Designing a minibinder against a winged helix DNA-binding protein

The target was a winged helix DNA-binding protein from Rhodobacterales. The site considered here was a patchwork of helix, loop and strand, with charged, polar and hydrophobic side chains.

The target sequence was: MPASSRLGSLIDRLSRLHAAARRRPGLSDAQLSALDYLDQANAFSRSPSAVADYLDATRGTVSQTLRALARKGLIVAAEDPADRRSLRYDLTAKGRAMLRTRTELADHGGTLEAALGDLVARMIAARGGRSFGICGTCRFHQVLEDGSHRCGLLGLALAVPETTRICREHAA

The starting design, a helical minibinder of 80 residues, was: QLDDDDVRRLEREMRRKFREYYDSYRRRGGGDWSDDDDFDWLWDEFRSRFRRAIRRNRGPRELYREFREEAREFIRKARR

Folding the sequences together gives this model.
Amino acid sequence: MPASSRLGSLIDRLSRLHAAARRRPGLSDAQLSALDYLDQANAFSRSPSAVADYLDATRGTVSQTLRALARKGLIVAAEDPADRRSLRYDLTAKGRAMLRTRTELADHGGTLEAALGDLVARMIAARGGRSFGICGTCRFHQVLEDGSHRCGLLGLALAVPETTRICREHAA
Amino acid sequence: QLDDDDVRRLEREMRRKFREYYDSYRRRGGGDWSDDDDFDWLWDEFRSRFRRAIRRNRGPRELYREFREEAREFIRKARR
Repeated sequence: MPASSRLGSLIDRLSRLHAAARRRPGLSDAQLSALDYLDQANAFSRSPSAVADYLDATRGTVSQTLRALARKGLIVAAEDPADRRSLRYDLTAKGRAMLRTRTELADHGGTLEAALGDLVARMIAARGGRSFGICGTCRFHQVLEDGSHRCGLLGLALAVPETTRICREHAA
Repeated sequence: QLDDDDVRRLEREMRRKFREYYDSYRRRGGGDWSDDDDFDWLWDEFRSRFRRAIRRNRGPRELYREFREEAREFIRKARR
């Protein structure tokens, strides 16, 4: 079996094993994936369209998923501080509780994360999608003289916790 | 060139223009777009392209021209 064929099979198996480990009664895999993304996303990356881009899902699928999560009290709609007419979703305490499952993913020194991240980035580049990435590694991330953080693209101050979260607008 | 307040003000103005284009295409019977949630989705998806365009353009006239061209095309394609 060629190495590239084996890699694809391993990715498929890992995906299934990961989904099974996260599974919650009454929540679909899509719902858990949306919750997981929203938990990791910065405040500017929690819109429905950001969820759709990240999960490679249709508008209809994401709309249904987010409405179901909201009906279950796992997420709540909020105004975007930068644009009060923009919709974003934040996790409730109940929603965060659904994500406290133990993961069995050992990663010695971050080697797997780095390798898988590189592969994902290459696949996205080949199809022209948004890469997403950690705010603190973005070319627009700025640390000012007083030690505070700012996004030069969005023109906004960044709380330190936001710099470790996923940004839809990330550019390396 | 533009400071953060100028960018935010310009974005609000562009959102209003995007709404005008959206309403125009909706009145022509475009797709199944039926409410403000559909508008908010499309604007959110489009505005990230706009924010990058601010970095490329030297003045508001060029920015408005590029915005109009891209917004109309984006809305037209989204009708599929």

All the structures and binding effects described here were predicted by computation, and none was measured. Each variant was made from, and compared with, the best design so far, called the parent sequence.

1. We begin with Arg55Lys, in the binder's second helix. The starting design had no reliable placement on the target, so Arg55 had no assignable partners. Per the calculations, the substitution appeared to compromise binding, and it was dropped. The variant could not be placed either, leaving no contacts to explain the loss.

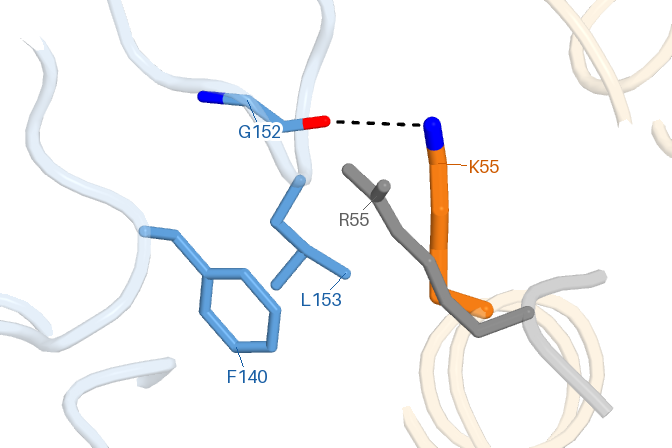
Binder substitution Arg55Lys near target Phe140, Gly152 and Leu153, with the old side chain gray, the new one orange and target residues blue. These views use one predicted model apiece and draw its polar contacts as dashes; the description keeps to bonds found in a majority of the models.

2. Next came Arg47Lys/Ser48Asn, on the same helix, where the old residues likewise had no known partners. The result was predicted to be a looser binder than the parent sequence. Its position remained uncertain, and the two substitutions could not be judged separately.

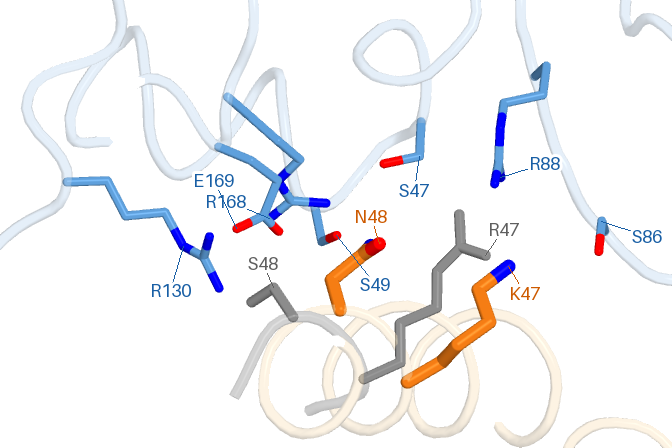
Binder substitutions Arg47Lys/Ser48Asn, with target residues including Ser47, Ser49, Arg130, Arg168 and Glu169.

3. Glu45Lys/Arg55Tyr changed two second-helix residues of the still unplaced starting design. The outcome was a predicted gain in binding, and this variant became the parent sequence. A defined pose emerged: binder Lys45 lay against target Ser49 and formed a salt bridge with Asp53, while binder Tyr55 rested on target Phe140, Gly152 and Leu153. Lysine plausibly suited an acidic neighbour that glutamate would repel, and an aromatic ring suited the hydrophobic patch, but neither was tested alone.

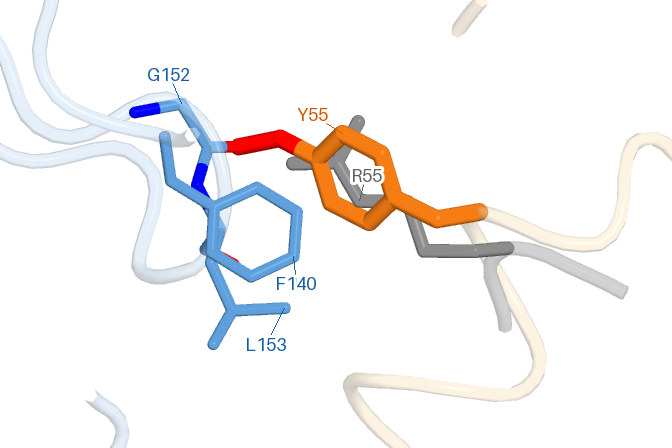
Binder substitution Arg55Tyr beside target Phe140, Gly152 and Leu153.

4. Asp44Pro replaced a second-helix aspartate that hydrogen-bonded to target Ser47 and Ser49, sat against Ser49 and formed a salt bridge with Arg168. In the model it appeared to weaken binding, and the defined pose disappeared. Proline cannot supply those polar interactions and tends to disrupt helices, so both effects may have contributed.

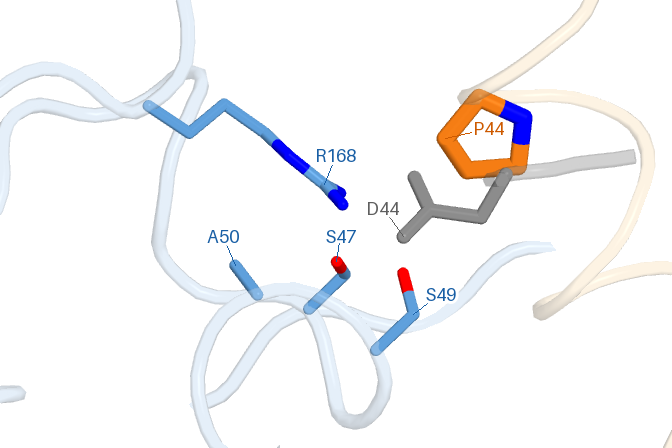
Binder substitution Asp44Pro with target Ser47, Ser49, Ala50 and Arg168.

5. Asp37His/Asp44Glu changed that aspartate together with binder Asp37, whose backbone hydrogen-bonded to target Arg59. The result was computed to be a far looser binder than the parent sequence, with no dependable pose. Glutamate kept the charge but may have been too long for the target's serines, although the histidine could also have been responsible.

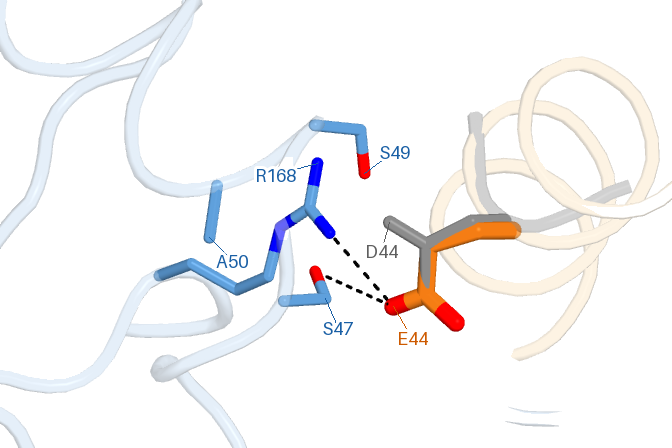
Binder substitution Asp44Glu with target Ser47, Ser49, Ala50 and Arg168.

6. Arg12Lys/Asp38Leu/Asp44Thr involved three binder residues. Arg12, in the first helix, had no lasting target contact, Asp38 paired with target Arg59, and Asp44 held the target's two serines and Arg168. The outcome was a large predicted loss of binding, and the variant could not be placed reliably. Removing two carboxylates that each met an arginine was a likely cause.

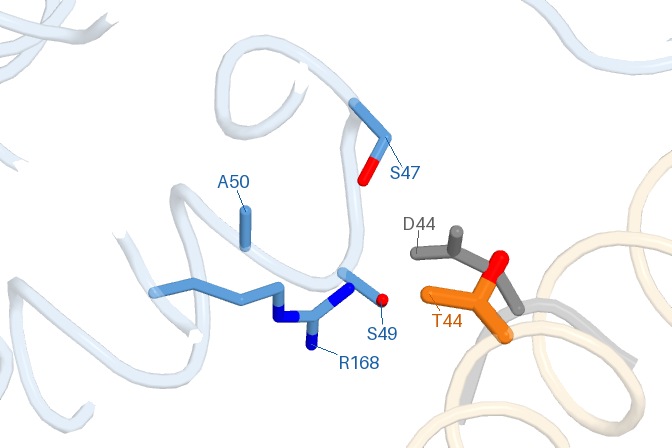
Binder substitution Asp44Thr, laid onto the earlier design's pose, with target Ser47, Ser49, Ala50 and Arg168.

7. Arg12Ala shortened the first-helix arginine that had no regular partner on the target. Per the calculations it appeared neutral, and it was not kept. Alanine found no partner either, which probably explained the tolerance. Elsewhere, binder Ser48 came against target Arg168 and binder Arg52 hydrogen-bonded to the backbone of target His170, without evident benefit.

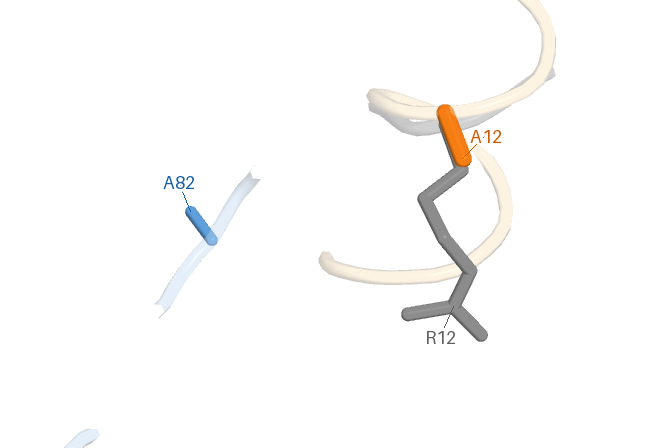
Binder substitution Arg12Ala with target Ala82.

8. Tyr22Phe removed a hydroxyl from another first-helix residue lacking a persistent target contact. The variant was predicted to bind about as tightly as the parent sequence, which stayed in place. Phenylalanine also remained off the target, suggesting that the hydroxyl mattered little to the interface.

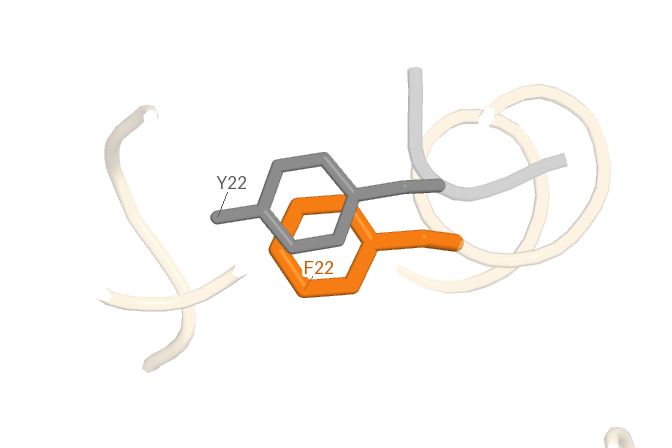
Binder substitution Tyr22Phe, with no target residue near enough to be drawn.

9. Asp40Leu/Trp41Phe brought us back to the second helix, where Asp40 had no consistent partner and Trp41 leaned on target Ser49 and Arg59. The outcome was a computed gain in binding, and both substitutions were carried forward. Leu40 now touched target Arg85, and Phe41 fitted against target Pro48 and Ala52 as well as Ser49 and Arg59, though binder Asp37 lost its backbone hydrogen bond to Arg59. The smaller ring may have seated better, and leucine may have suited the arginine's hydrocarbon stem. Their separate contributions were unknown.

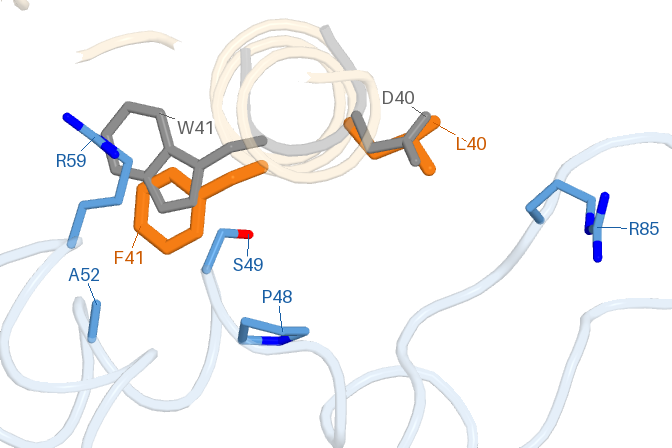
Binder substitutions Asp40Leu/Trp41Phe with target Pro48, Ser49, Ala52, Arg59 and Arg85.

10. Arg52Lys/Tyr55Trp altered the far end of that helix. Arg52 hydrogen-bonded to the backbone of target Glu169 and lay near the like charge of Arg130. Tyr55 touched target Phe140 and Leu153 and hydrogen-bonded to the backbone of Gly152 and Leu153. In the model the pair appeared neutral, and it was not adopted. Lys52 rested against target Glu169 and Trp55 against Phe140 and Leu153, without the hydrogen bonds. Reduced repulsion or a broader ring may have offset their loss.

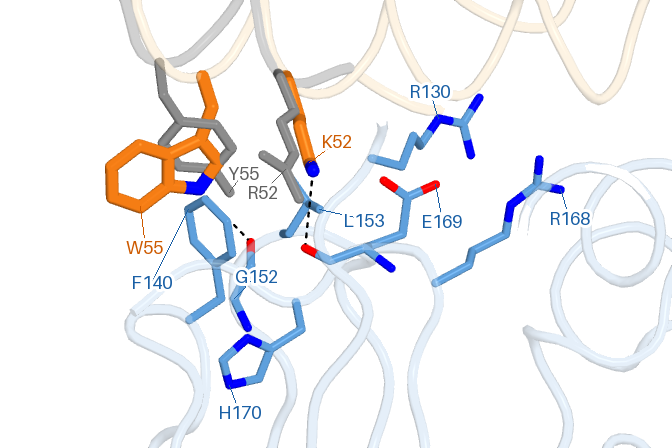
Binder substitutions Arg52Lys/Tyr55Trp, with target residues including Arg130, Phe140, Gly152, Leu153 and Glu169.

11. Phe41Tyr/Asp44Gly/Lys45Arg changed the ring beside target Pro48 and Ala52, the aspartate at the target's serines, and the lysine paired with target Asp53. The result was predicted to be a much looser binder than the parent sequence and had no clear pose. Glycine, lacking a side chain and favoring helices poorly, was a reasonable suspect, but the other substitutions could not be cleared.

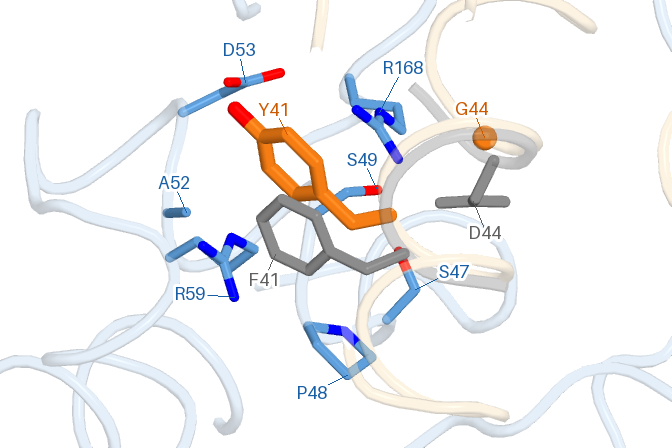
Binder substitutions Phe41Tyr/Asp44Gly with target Ser47, Pro48, Ser49, Ala52, Asp53, Arg59 and Arg168.

12. Asp44Tyr/Arg52Gln replaced the binder's partner for target Ser47, Ser49 and Arg168, along with the arginine that reached the backbone of target Glu169. The outcome was a large loss of modelled binding, with no settled placement. A bulky, uncharged ring probably could not stand in for aspartate, although glutamine's share was unresolved.

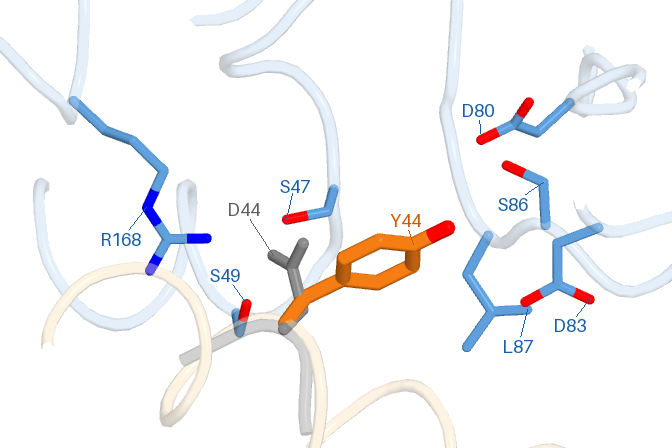
Binder substitution Asp44Tyr, with target residues including Ser47, Ser49, Leu87 and Arg168.

13. Asp44Ser, on its own, put a small hydroxyl side chain where the carboxylate had met the target's two serines and Arg168. Per the calculations it appeared to compromise binding. Here a defined pose survived, so we can see what changed. Ser44 hydrogen-bonded to target Ser49 and Arg168, but the salt bridge and the bond to Ser47 were gone, as was the packing against Ser49. Hydrogen bonding alone seemed only a partial replacement for aspartate's charge and shape.

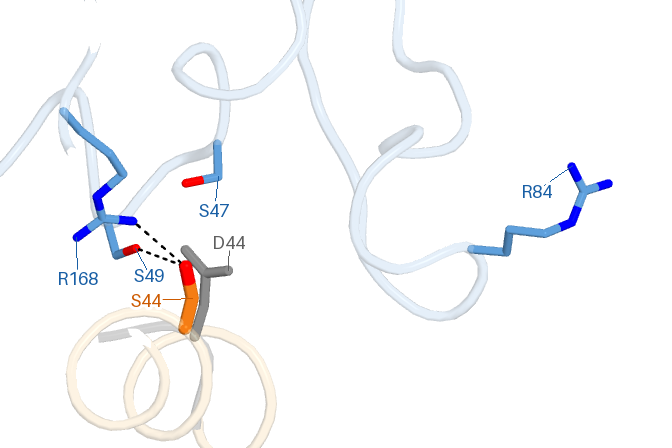
Binder substitution Asp44Ser with target Ser47, Ser49, Arg84 and Arg168.

14. Asp44Gln/Tyr55Asn placed amides at two binder positions, one facing the target's serines and Arg168, the other its Phe140, Gly152 and Leu153. The variant was computed to bind far more loosely than the parent sequence, and its pose was uncertain. Losing a charge and an aromatic ring probably weakened two separate parts of the interface at once.

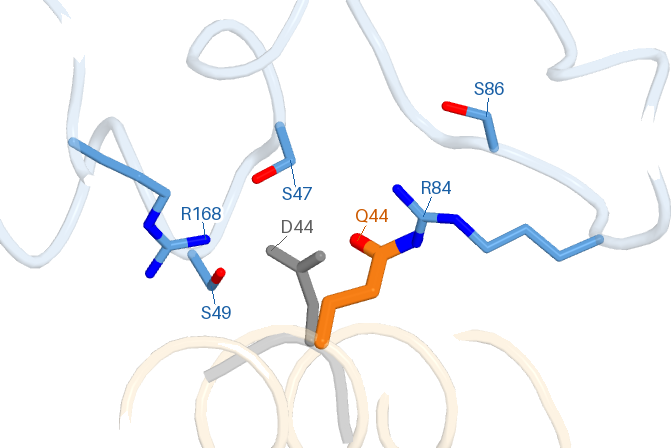
Binder substitution Asp44Gln, laid onto the earlier design's pose, with target Ser47, Ser49, Arg84, Ser86 and Arg168.

15. Arg47Tyr replaced a second-helix arginine that had no sustained contact with the target. The outcome was a large predicted gain in binding, and the variant became the parent sequence. Yet Tyr47 made no sustained contact either. Instead, binder Arg8 and Arg15 gained hydrogen bonds to the backbones of target Gly155 and Arg84, respectively. Binder Ser48 traded hydrogen bonds with target Arg130 and Glu169 for one with Arg168, and binder Tyr55 left target Phe140. Removing a positive charge near an arginine-rich surface may have let the binder settle differently, but the contacts gave no direct explanation.

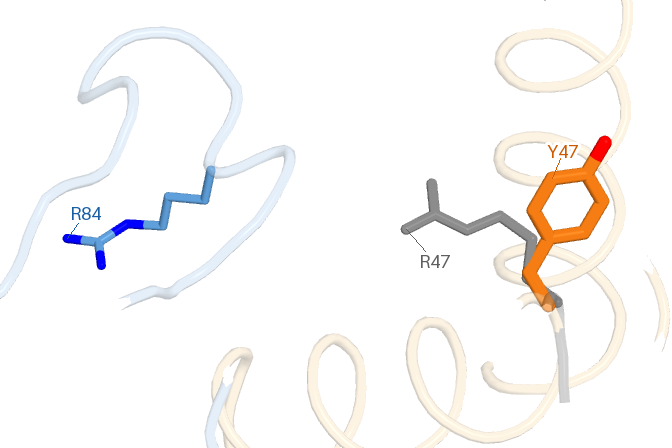
Binder substitution Arg47Tyr with target Arg84.

16. Tyr22Phe/Leu42Phe/Arg68Glu changed one residue in each of the binder's three helices, none in regular contact with the target. In the model the combination appeared to boost binding, and all three were kept. Phe42 now lay against target Arg59, while Phe22 and Glu68 found no stable partners and binder Arg15 lost its hydrogen bond to target Arg84. An aromatic face against arginine was a plausible contributor, and Tyr22Phe had seemed neutral earlier, but the charge reversal at position 68 could also have helped.

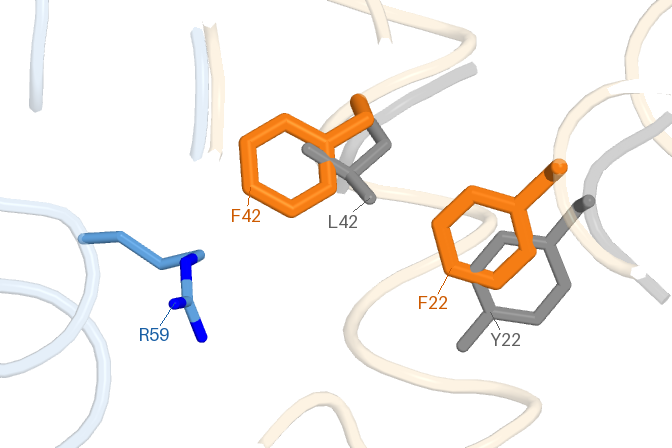
Binder substitutions Tyr22Phe/Leu42Phe with target Arg59.

That variant was the best overall, with a well-defined modelled interface and far stronger predicted binding than the start. It carried Tyr22Phe/Asp40Leu/Trp41Phe/Leu42Phe/Glu45Lys/Arg47Tyr/Arg55Tyr/Arg68Glu.

Its sequence was: QLDDDDVRRLEREMRRKFREYFDSYRRRGGGDWSDDDDFLFFWDKFYSRFRRAIYRNRGPRELYREFEEEAREFIRKARR

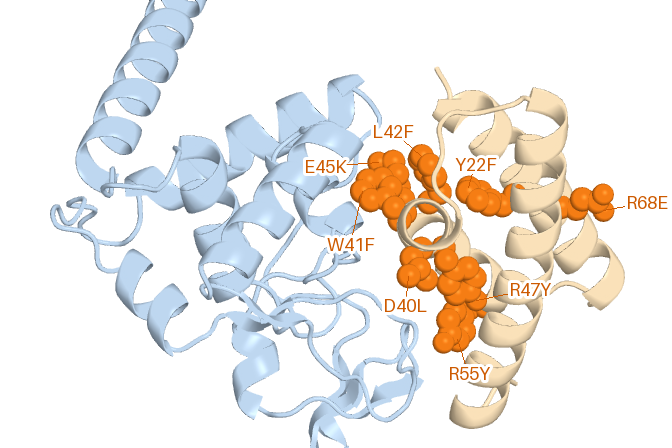
The whole final complex, with the target pale blue, the binder pale orange and the side chains that differ from the start as orange spheres.

So what did this target want? The predictions favored an interface carried by the binder's second helix, with a short, negatively charged aspartate at position 44 to meet target Ser47, Ser49 and Arg168. Complementary charges surrounded it in the final model: binder Asp38 faced target Arg59, binder Lys45 and Arg49 faced target Asp53, and binder Arg51 faced target Glu169. From the first helix, Asp4 reached target Arg150 and Arg8 the backbone of Gly155, although none of these supporting contacts was tested singly.

For packing, the favored combinations had leucine at 40 against target Arg85 and Leu87, phenylalanines at 41 and 42 around target Arg59, and an aromatic ring at 55 against target Leu153. At 47 the predictions strongly preferred tyrosine to arginine, for reasons that seemed indirect, while single substitutions at 12 and 22 made little difference. The clearest thing to avoid was replacing binder Asp44: every variant that did so, alone or in combination, was predicted to bind less well.